# Redesigning a minibinder against RsfS

The starting design is an 80-residue helical minibinder that lies against RsfS, a bacterial ribosomal silencing factor.

Target: MAVAAARAALEKKAEAVLILDLRETSGYADFLVIGSGSSDRQLEAIAEGVEKELVAQGRRLIGAEGQRGGRWVLLDFGDIVVHVFHQEERSYYDLEGLWADAPRVAP

Starting binder: MKEKIRKIAEGLNKDELRESAKGGAILLVGFTRQKHLGGPVDKSEFKKTPFGPIVDEINYKDLMEAIDIILEVYKRKMKQ

Backbone model:
């Protein structure tokens, strides 16, 4: 499921797409999927593409929020949490740096 | 609330700031889930950080400010 979310993001031309395996940390999700885009429209397209793909695979979208005027979009699927950032916010928040010790999974 | 958050953050070392930022990001998912499903916000990971004493005073807006302040201080101390 996390790989499907990452590939859906890539189909919408998301950049720097990563999957972090958090199963061995005391975290909220099993996997974090992180990607970035260059415009508000692209962020929306990435988020919609990810949602459509995971819903098609039987997941429920538990919640979705846009922070910073939509420049940071959070999609919660329970075991999988997806973060879609504008490029500037990606660098500022650096979530993958916060979890640098987490194993990465190839998309 | 902003000044209280900054005072706490300024007293933390780099490891504590990193863990607090992680806890804040997790708490953000908790607020998102509460908004869409209802029910309690899971505060357990943020409660483990030095911000635990104020976790019940923090709403969504306060949390976004806390994350920004924690990261600001963290990045400055990483340069030292």
């Amino acid at each position: 499921m996390a790989v499907a979310a990452a590939r859906a993001a890539l189909e919408k031309k998301a950049e720097a797409v990563l999957i972090l395996d958090l199963r061995e940390t005391s975290g909220y999700a099993d996997f974090l999927v992180i990607g970035s885009g260059s415009s508000d429209r692209q962020l929306e397209a990435i988020a919609e593409g990810v949602e459509k793909e995971l819903v098609a695979q039987g997941r429920r979208l538990i919640g979705a929020e846009g922070q910073r005027g939509g420049r940071w979009v959070l999609l919660d699927f329970g075991d999988i949490v997806v973060h879609v950032f504008h490029q500037e916010e990606r660098s500022y928040y650096d979530l993958e740096g916060l979890w640098a010790d987490a194993p990465r999974v190839a998309p | 609330m902003k000044e209280k958050i900054r005072k706490i953050a300024e007293g933390l070392n780099k490891d504590e700031l990193r863990e607090s930022a992680k806890g804040g990001a997790i708490l953000l998912v908790g607020f998102t889930r509460q908004k869409h499903l209802g029910g309690p916000v899971d505060k357990s990971e943020f409660k483990k950080t030095p911000f635990g004493p104020i976790v019940d005073e923090i709403n969504y807006k306060d949390l976004m400010e806390a994350i920004d302040i924690i990261l600001e201080v963290y990045k400055r101390k990483m340069k030292q």

The binder's second helix runs from target Leu98 and Trp99 across strands bearing target Trp72 and Leu74. Its fifth helix rests against target Arg68, Tyr92 and Tyr93. All structures and binding effects here are model predictions, not experimental findings.

Each candidate is built on, and compared with, the best design so far, called the baseline. Residues belong to the binder unless marked as the target's.

## Phenylalanine in place of Glu45

Q: Is the Phe45 candidate predicted to be a stronger binder?

A: No, a far weaker one. Glu45, on the third helix, hydrogen-bonds to target Ser26. Phenylalanine's ring cannot do this, but the candidate has no reliable placement, leaving the cause uncertain.

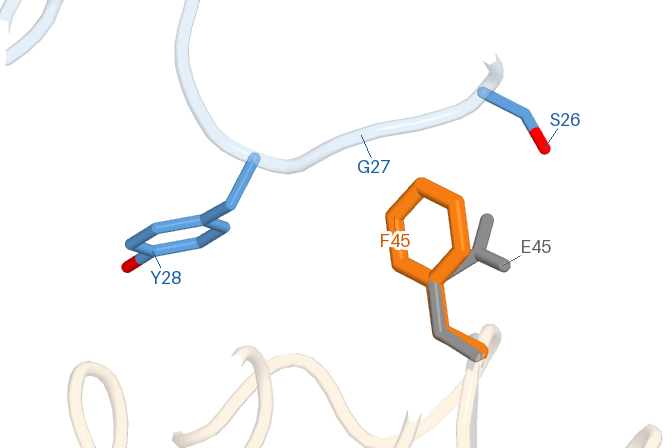
Phenylalanine (orange) in place of Glu45 (gray), laid onto the earlier pose beside target Ser26, Gly27 and Tyr28 (blue). These views use one predicted model apiece and draw its polar contacts as dashes; only those that persist from model to model count as bonds in the text.

## Serine in place of Asp68, isoleucine in place of Lys75

Q: Do Ser68 and Ile75 weaken the modelled interaction?

A: Yes, greatly. On the fifth helix, Asp68 forms a salt bridge with target Arg68 and hydrogen-bonds to target Tyr93, while Lys75 bonds to target Tyr92's backbone. The candidate docks unconvincingly, and either change could be responsible.

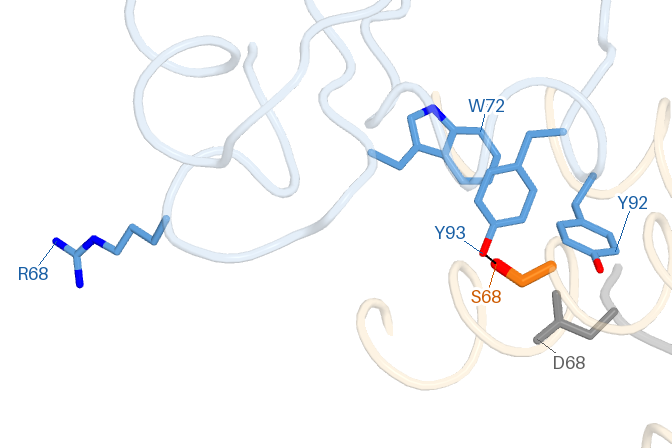
Serine in place of Asp68, with target Arg68, Tyr92 and Tyr93.

## Histidine in place of Arg18, leucine in place of Tyr60

Q: Does the candidate with His18 and Leu60 gain or lose predicted affinity?

A: It loses affinity. On the second helix, His18 keeps arginine's hold on target Leu98 but drops the salt bridge to target Asp101. On the fifth, Leu60 only grazes target Gln67, tyrosine's hydrogen-bond partner.

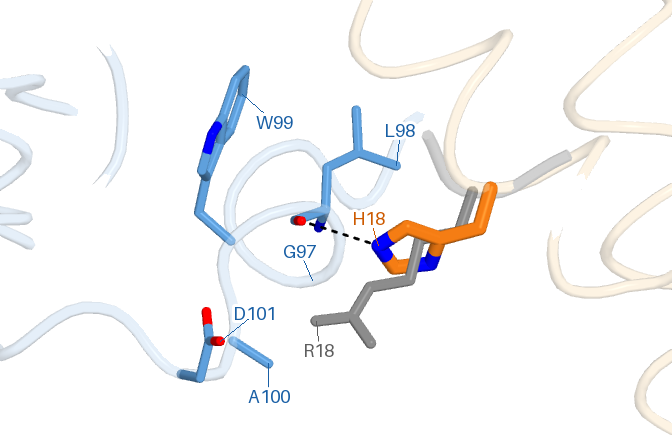
Histidine in place of Arg18, with target Leu98 and Asp101.

## Alanine in place of Ile26, serine in place of Asp42

Q: Do Ala26 and Ser42 help or hurt predicted binding?

A: Neither. On the second helix, the smaller Ala26 still meets target Tyr28 but no longer reaches target Trp99, suggesting that contact is dispensable. Loop position 42 has no lasting partner either way.

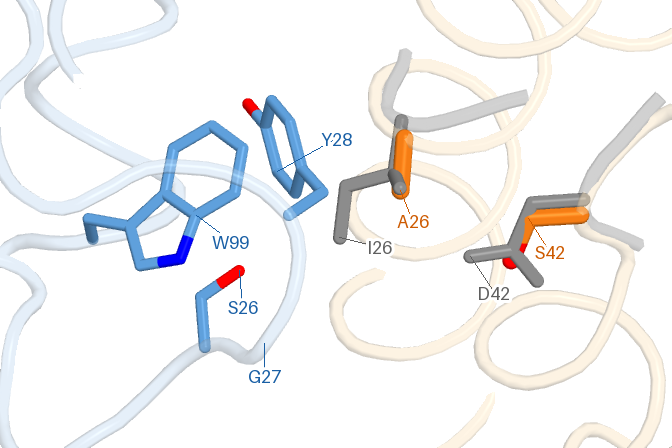
Alanine in place of Ile26 and serine in place of Asp42, with target Tyr28 and Trp99.

## Leucine in place of Lys48, asparagine in place of Tyr60

Q: Which way does computed binding move with Leu48 and Asn60?

A: It stays about flat. Lys48, on the third helix, only brushes target Ser26, and neither new residue engages the target. Tyr60's lost hydrogen bond to target Gln67 therefore seems to matter little.

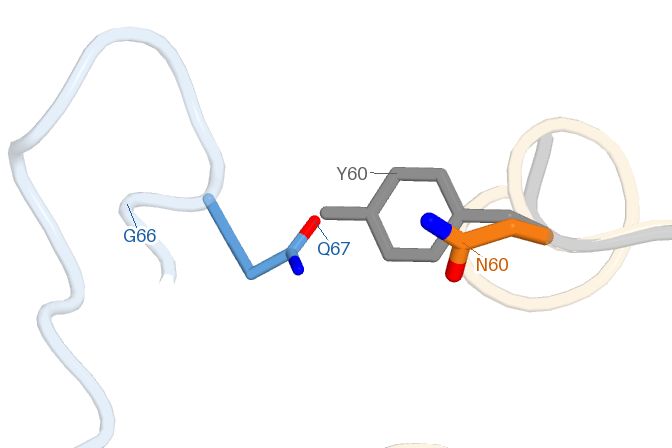
Asparagine in place of Tyr60, with target Gly66 and Gln67.

## Glutamine in place of Arg33, phenylalanine in place of Tyr60

Q: Are Gln33 and Phe60 a predicted downgrade?

A: Yes, a large one, with no dependable binding position. Arg33, on the second helix, forms a salt bridge with target Asp76 that neutral glutamine cannot reproduce. Since Tyr60 appears replaceable, losing arginine is the likelier cause.

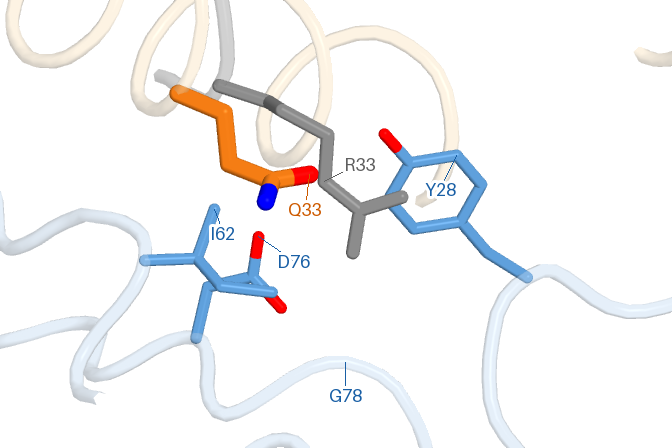
Glutamine in place of Arg33, laid onto the earlier pose beside target Tyr28 and Asp76.

## Tryptophan in place of Lys22

Q: Is the Trp22 candidate expected to bind more strongly?

A: No, more weakly. Lys22, on the second helix, lies against target Leu98 and Trp99. A bulky ring may not fit where flexible lysine does, though the candidate's placement is too uncertain to tell.

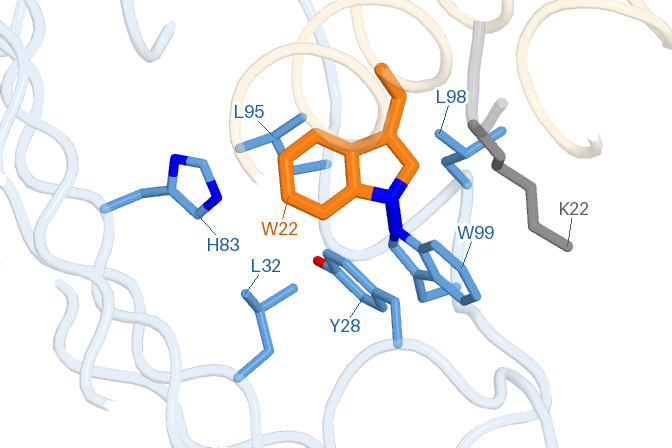
Tryptophan in place of Lys22, with target Leu95, Leu98 and Trp99.

## Glutamate in place of Lys61, leucine in place of Met78

Q: Do Glu61 and Leu78 weaken the predicted interaction?

A: No, it tightens, and both join the baseline. Neither fifth-helix position touches the target consistently, before or after, so contacts do not explain the gain.

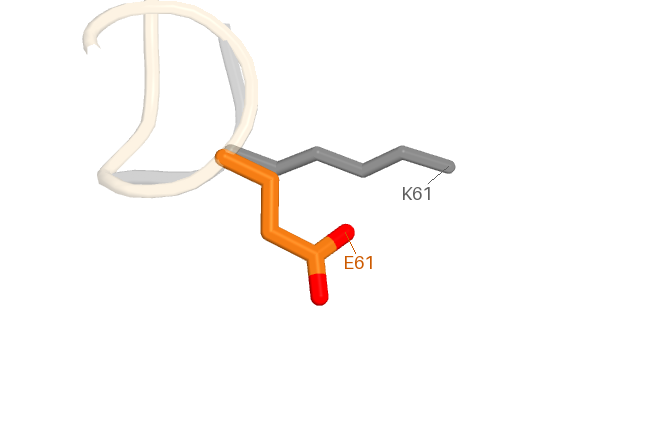
Glutamate in place of Lys61, with no target residue close enough to draw.

## Valine in place of Ala25

Q: Does the Val25 candidate gain or lose modelled affinity?

A: It gains affinity and becomes the baseline. Ala25, on the second helix, touches target Trp99, and valine also reaches target Leu95, plausibly filling spare hydrophobic space. Elsewhere, Leu71 now meets target Leu98, and Arg33 hydrogen-bonds to target Tyr28's backbone.

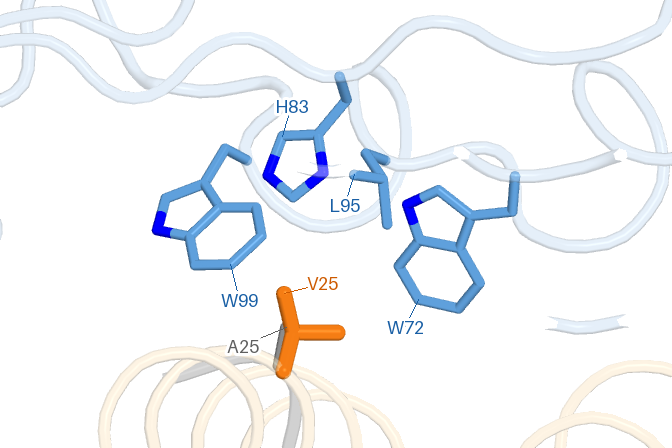
Valine in place of Ala25, with target Leu95 and Trp99.

## Isoleucine in place of Thr32, alanine in place of Val41

Q: Do Ile32 and Ala41 help or hurt computed binding?

A: They help, and both carry forward. Like threonine, Ile32 on the second helix sits against target Gly63, Glu65 and Leu74, and Val29 now reaches that leucine too. A greasier side chain may suit this patch, though Ala41, in a loop off the interface, could also contribute.

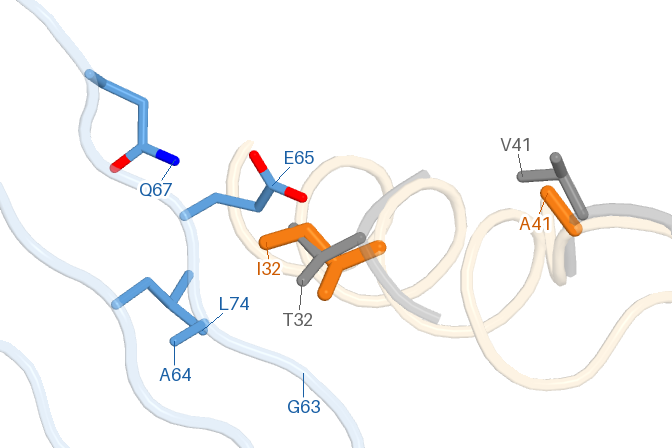
Isoleucine in place of Thr32 and alanine in place of Val41, with target Gly63, Glu65 and Leu74.

## Asparagine in place of Arg33, lysine in place of Leu37

Q: Which way does predicted binding move with Asn33 and Lys37?

A: Sharply downward. Arg33's salt bridge to target Asp76 disappears, as does Leu37's hydrophobic contact with target Ile62. The binder sits differently, with Asn33 bonding to the backbone of target Arg71 and Trp72, suggesting the original pair helps position the second helix.

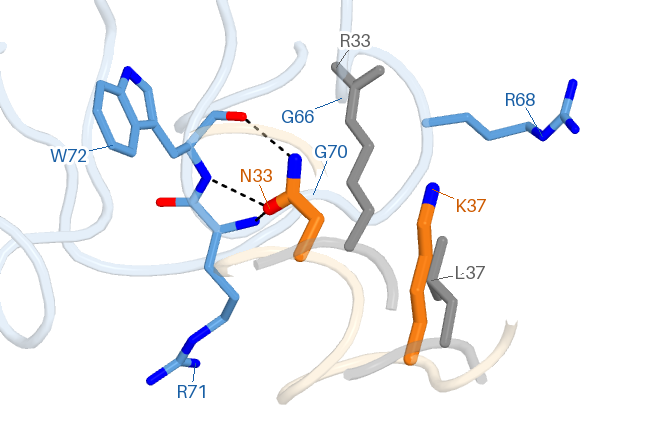
Asparagine in place of Arg33 and lysine in place of Leu37, with the old binder laid onto the new pose near target Arg68, Arg71 and Trp72.

## Alanine in place of Gly24

Q: Should Ala24 count as a predicted downgrade?

A: No, it is a lateral move, and the baseline stands. This second-helix position makes no persistent target contact with either residue.

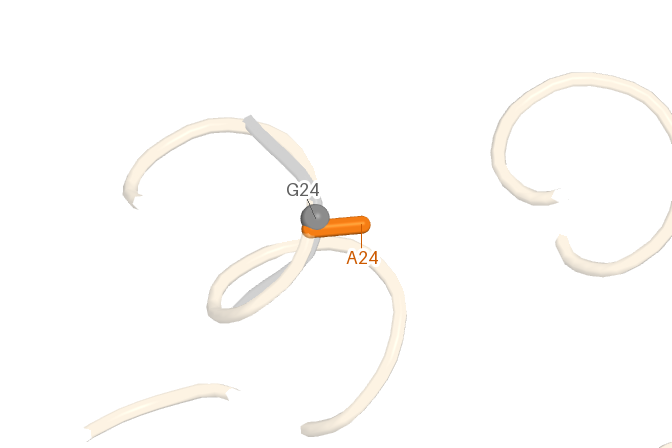
Alanine in place of Gly24, with no target residue near enough to show.

## Histidine in place of Ile26, phenylalanine in place of Met64

Q: Do His26 and Phe64 make a stronger binder in the model?

A: No, a weaker one. His26 trades target Trp99 for target Gly27. Phe64 keeps methionine's packing partners but loses a backbone hydrogen bond to target Arg68. Leu28 and Val29 also leave target Leu74, hinting that one or both rings disturb the fit.

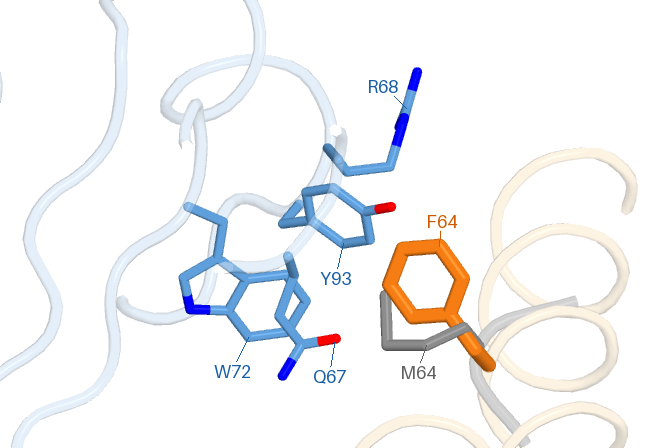
Phenylalanine in place of Met64, with target Gln67, Arg68 and Trp72.

## Tyrosine in place of Arg18, glycine in place of Asp68

Q: Do Tyr18 and Gly68 weaken the computed interaction?

A: Yes, severely. Their backbone-related hydrogen bonds survive, but the salt bridges to target Asp101 and Arg68 vanish, along with the bond to target Tyr93. Lost charge pairing would fit the earlier results at both positions, and glycine may also loosen the helix.

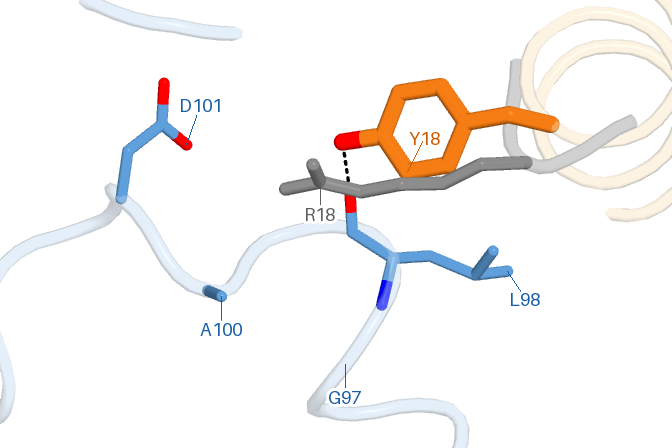
Tyrosine in place of Arg18, with target Leu98 and Asp101.

## Arginine in place of Lys22, tyrosine in place of Lys35

Q: Does the candidate with Arg22 and Tyr35 gain or lose predicted affinity?

A: It loses affinity. Arg22 keeps lysine's packing and adds a salt bridge to target Asp101. Farther along the helix, Tyr35 gives up the bridge to target Glu65, a loss that may outweigh the addition.

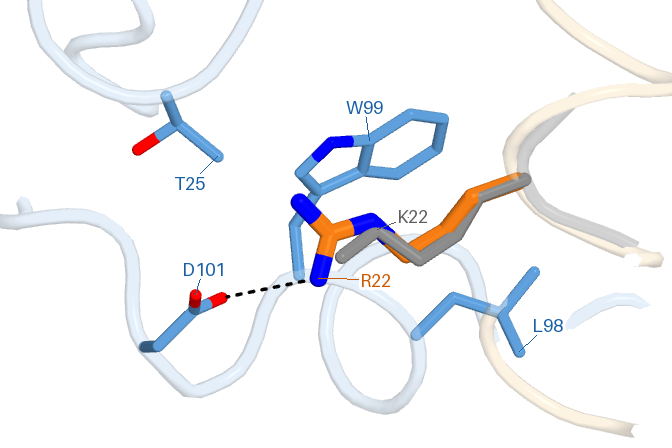
Arginine in place of Lys22, with target Leu98, Trp99 and Asp101.

## Valine in place of Leu63

Q: Does Val63 help or hurt modelled binding?

A: Neither, so Leu63 stays. Neither residue at this fifth-helix position engages the target. Elsewhere, Met64 picks up target Tyr93 while Leu28 loses target Leu74.

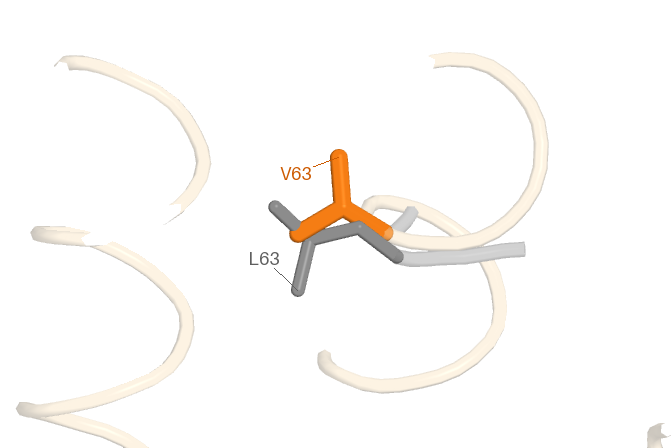
Valine in place of Leu63, with no target residue within drawing range.

## What this target wants

The best design carries Val25, Ile32, Ala41, Glu61 and Leu78. It is predicted to bind far better than the start, with a confidently modelled interface.

Final binder: MKEKIRKIAEGLNKDELRESAKGGVILLVGFIRQKHLGGPADKSEFKKTPFGPIVDEINYEDLMEAIDIILEVYKRKLKQ

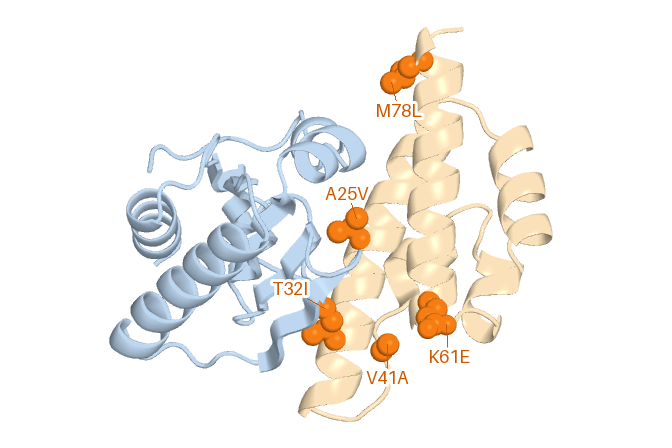
The final complex, with the target pale blue, the binder pale orange and the changed side chains as orange spheres.

The predictions favor a compact hydrophobic face on the second helix: Val25 against target Trp99, with Leu28, Val29 and Ile32 around target Leu74. On the fifth helix, Met64, Ile67 and Leu71 cover the aromatic target residues Trp72, Tyr92 and Tyr93. Of the retained changes, only Val25 is tested alone.

They also favor keeping the surrounding charge pairs: Arg18 with target Asp101, Arg33 with target Asp76, Lys35 with target Glu65, and Asp68 with target Arg68. Every candidate that replaces one fares worse, though always alongside another change.

Smaller residues appear tolerable at positions 26 and 60. The predictions argue against tryptophan at 22, phenylalanine at 45, and histidine at 26 combined with phenylalanine at 64.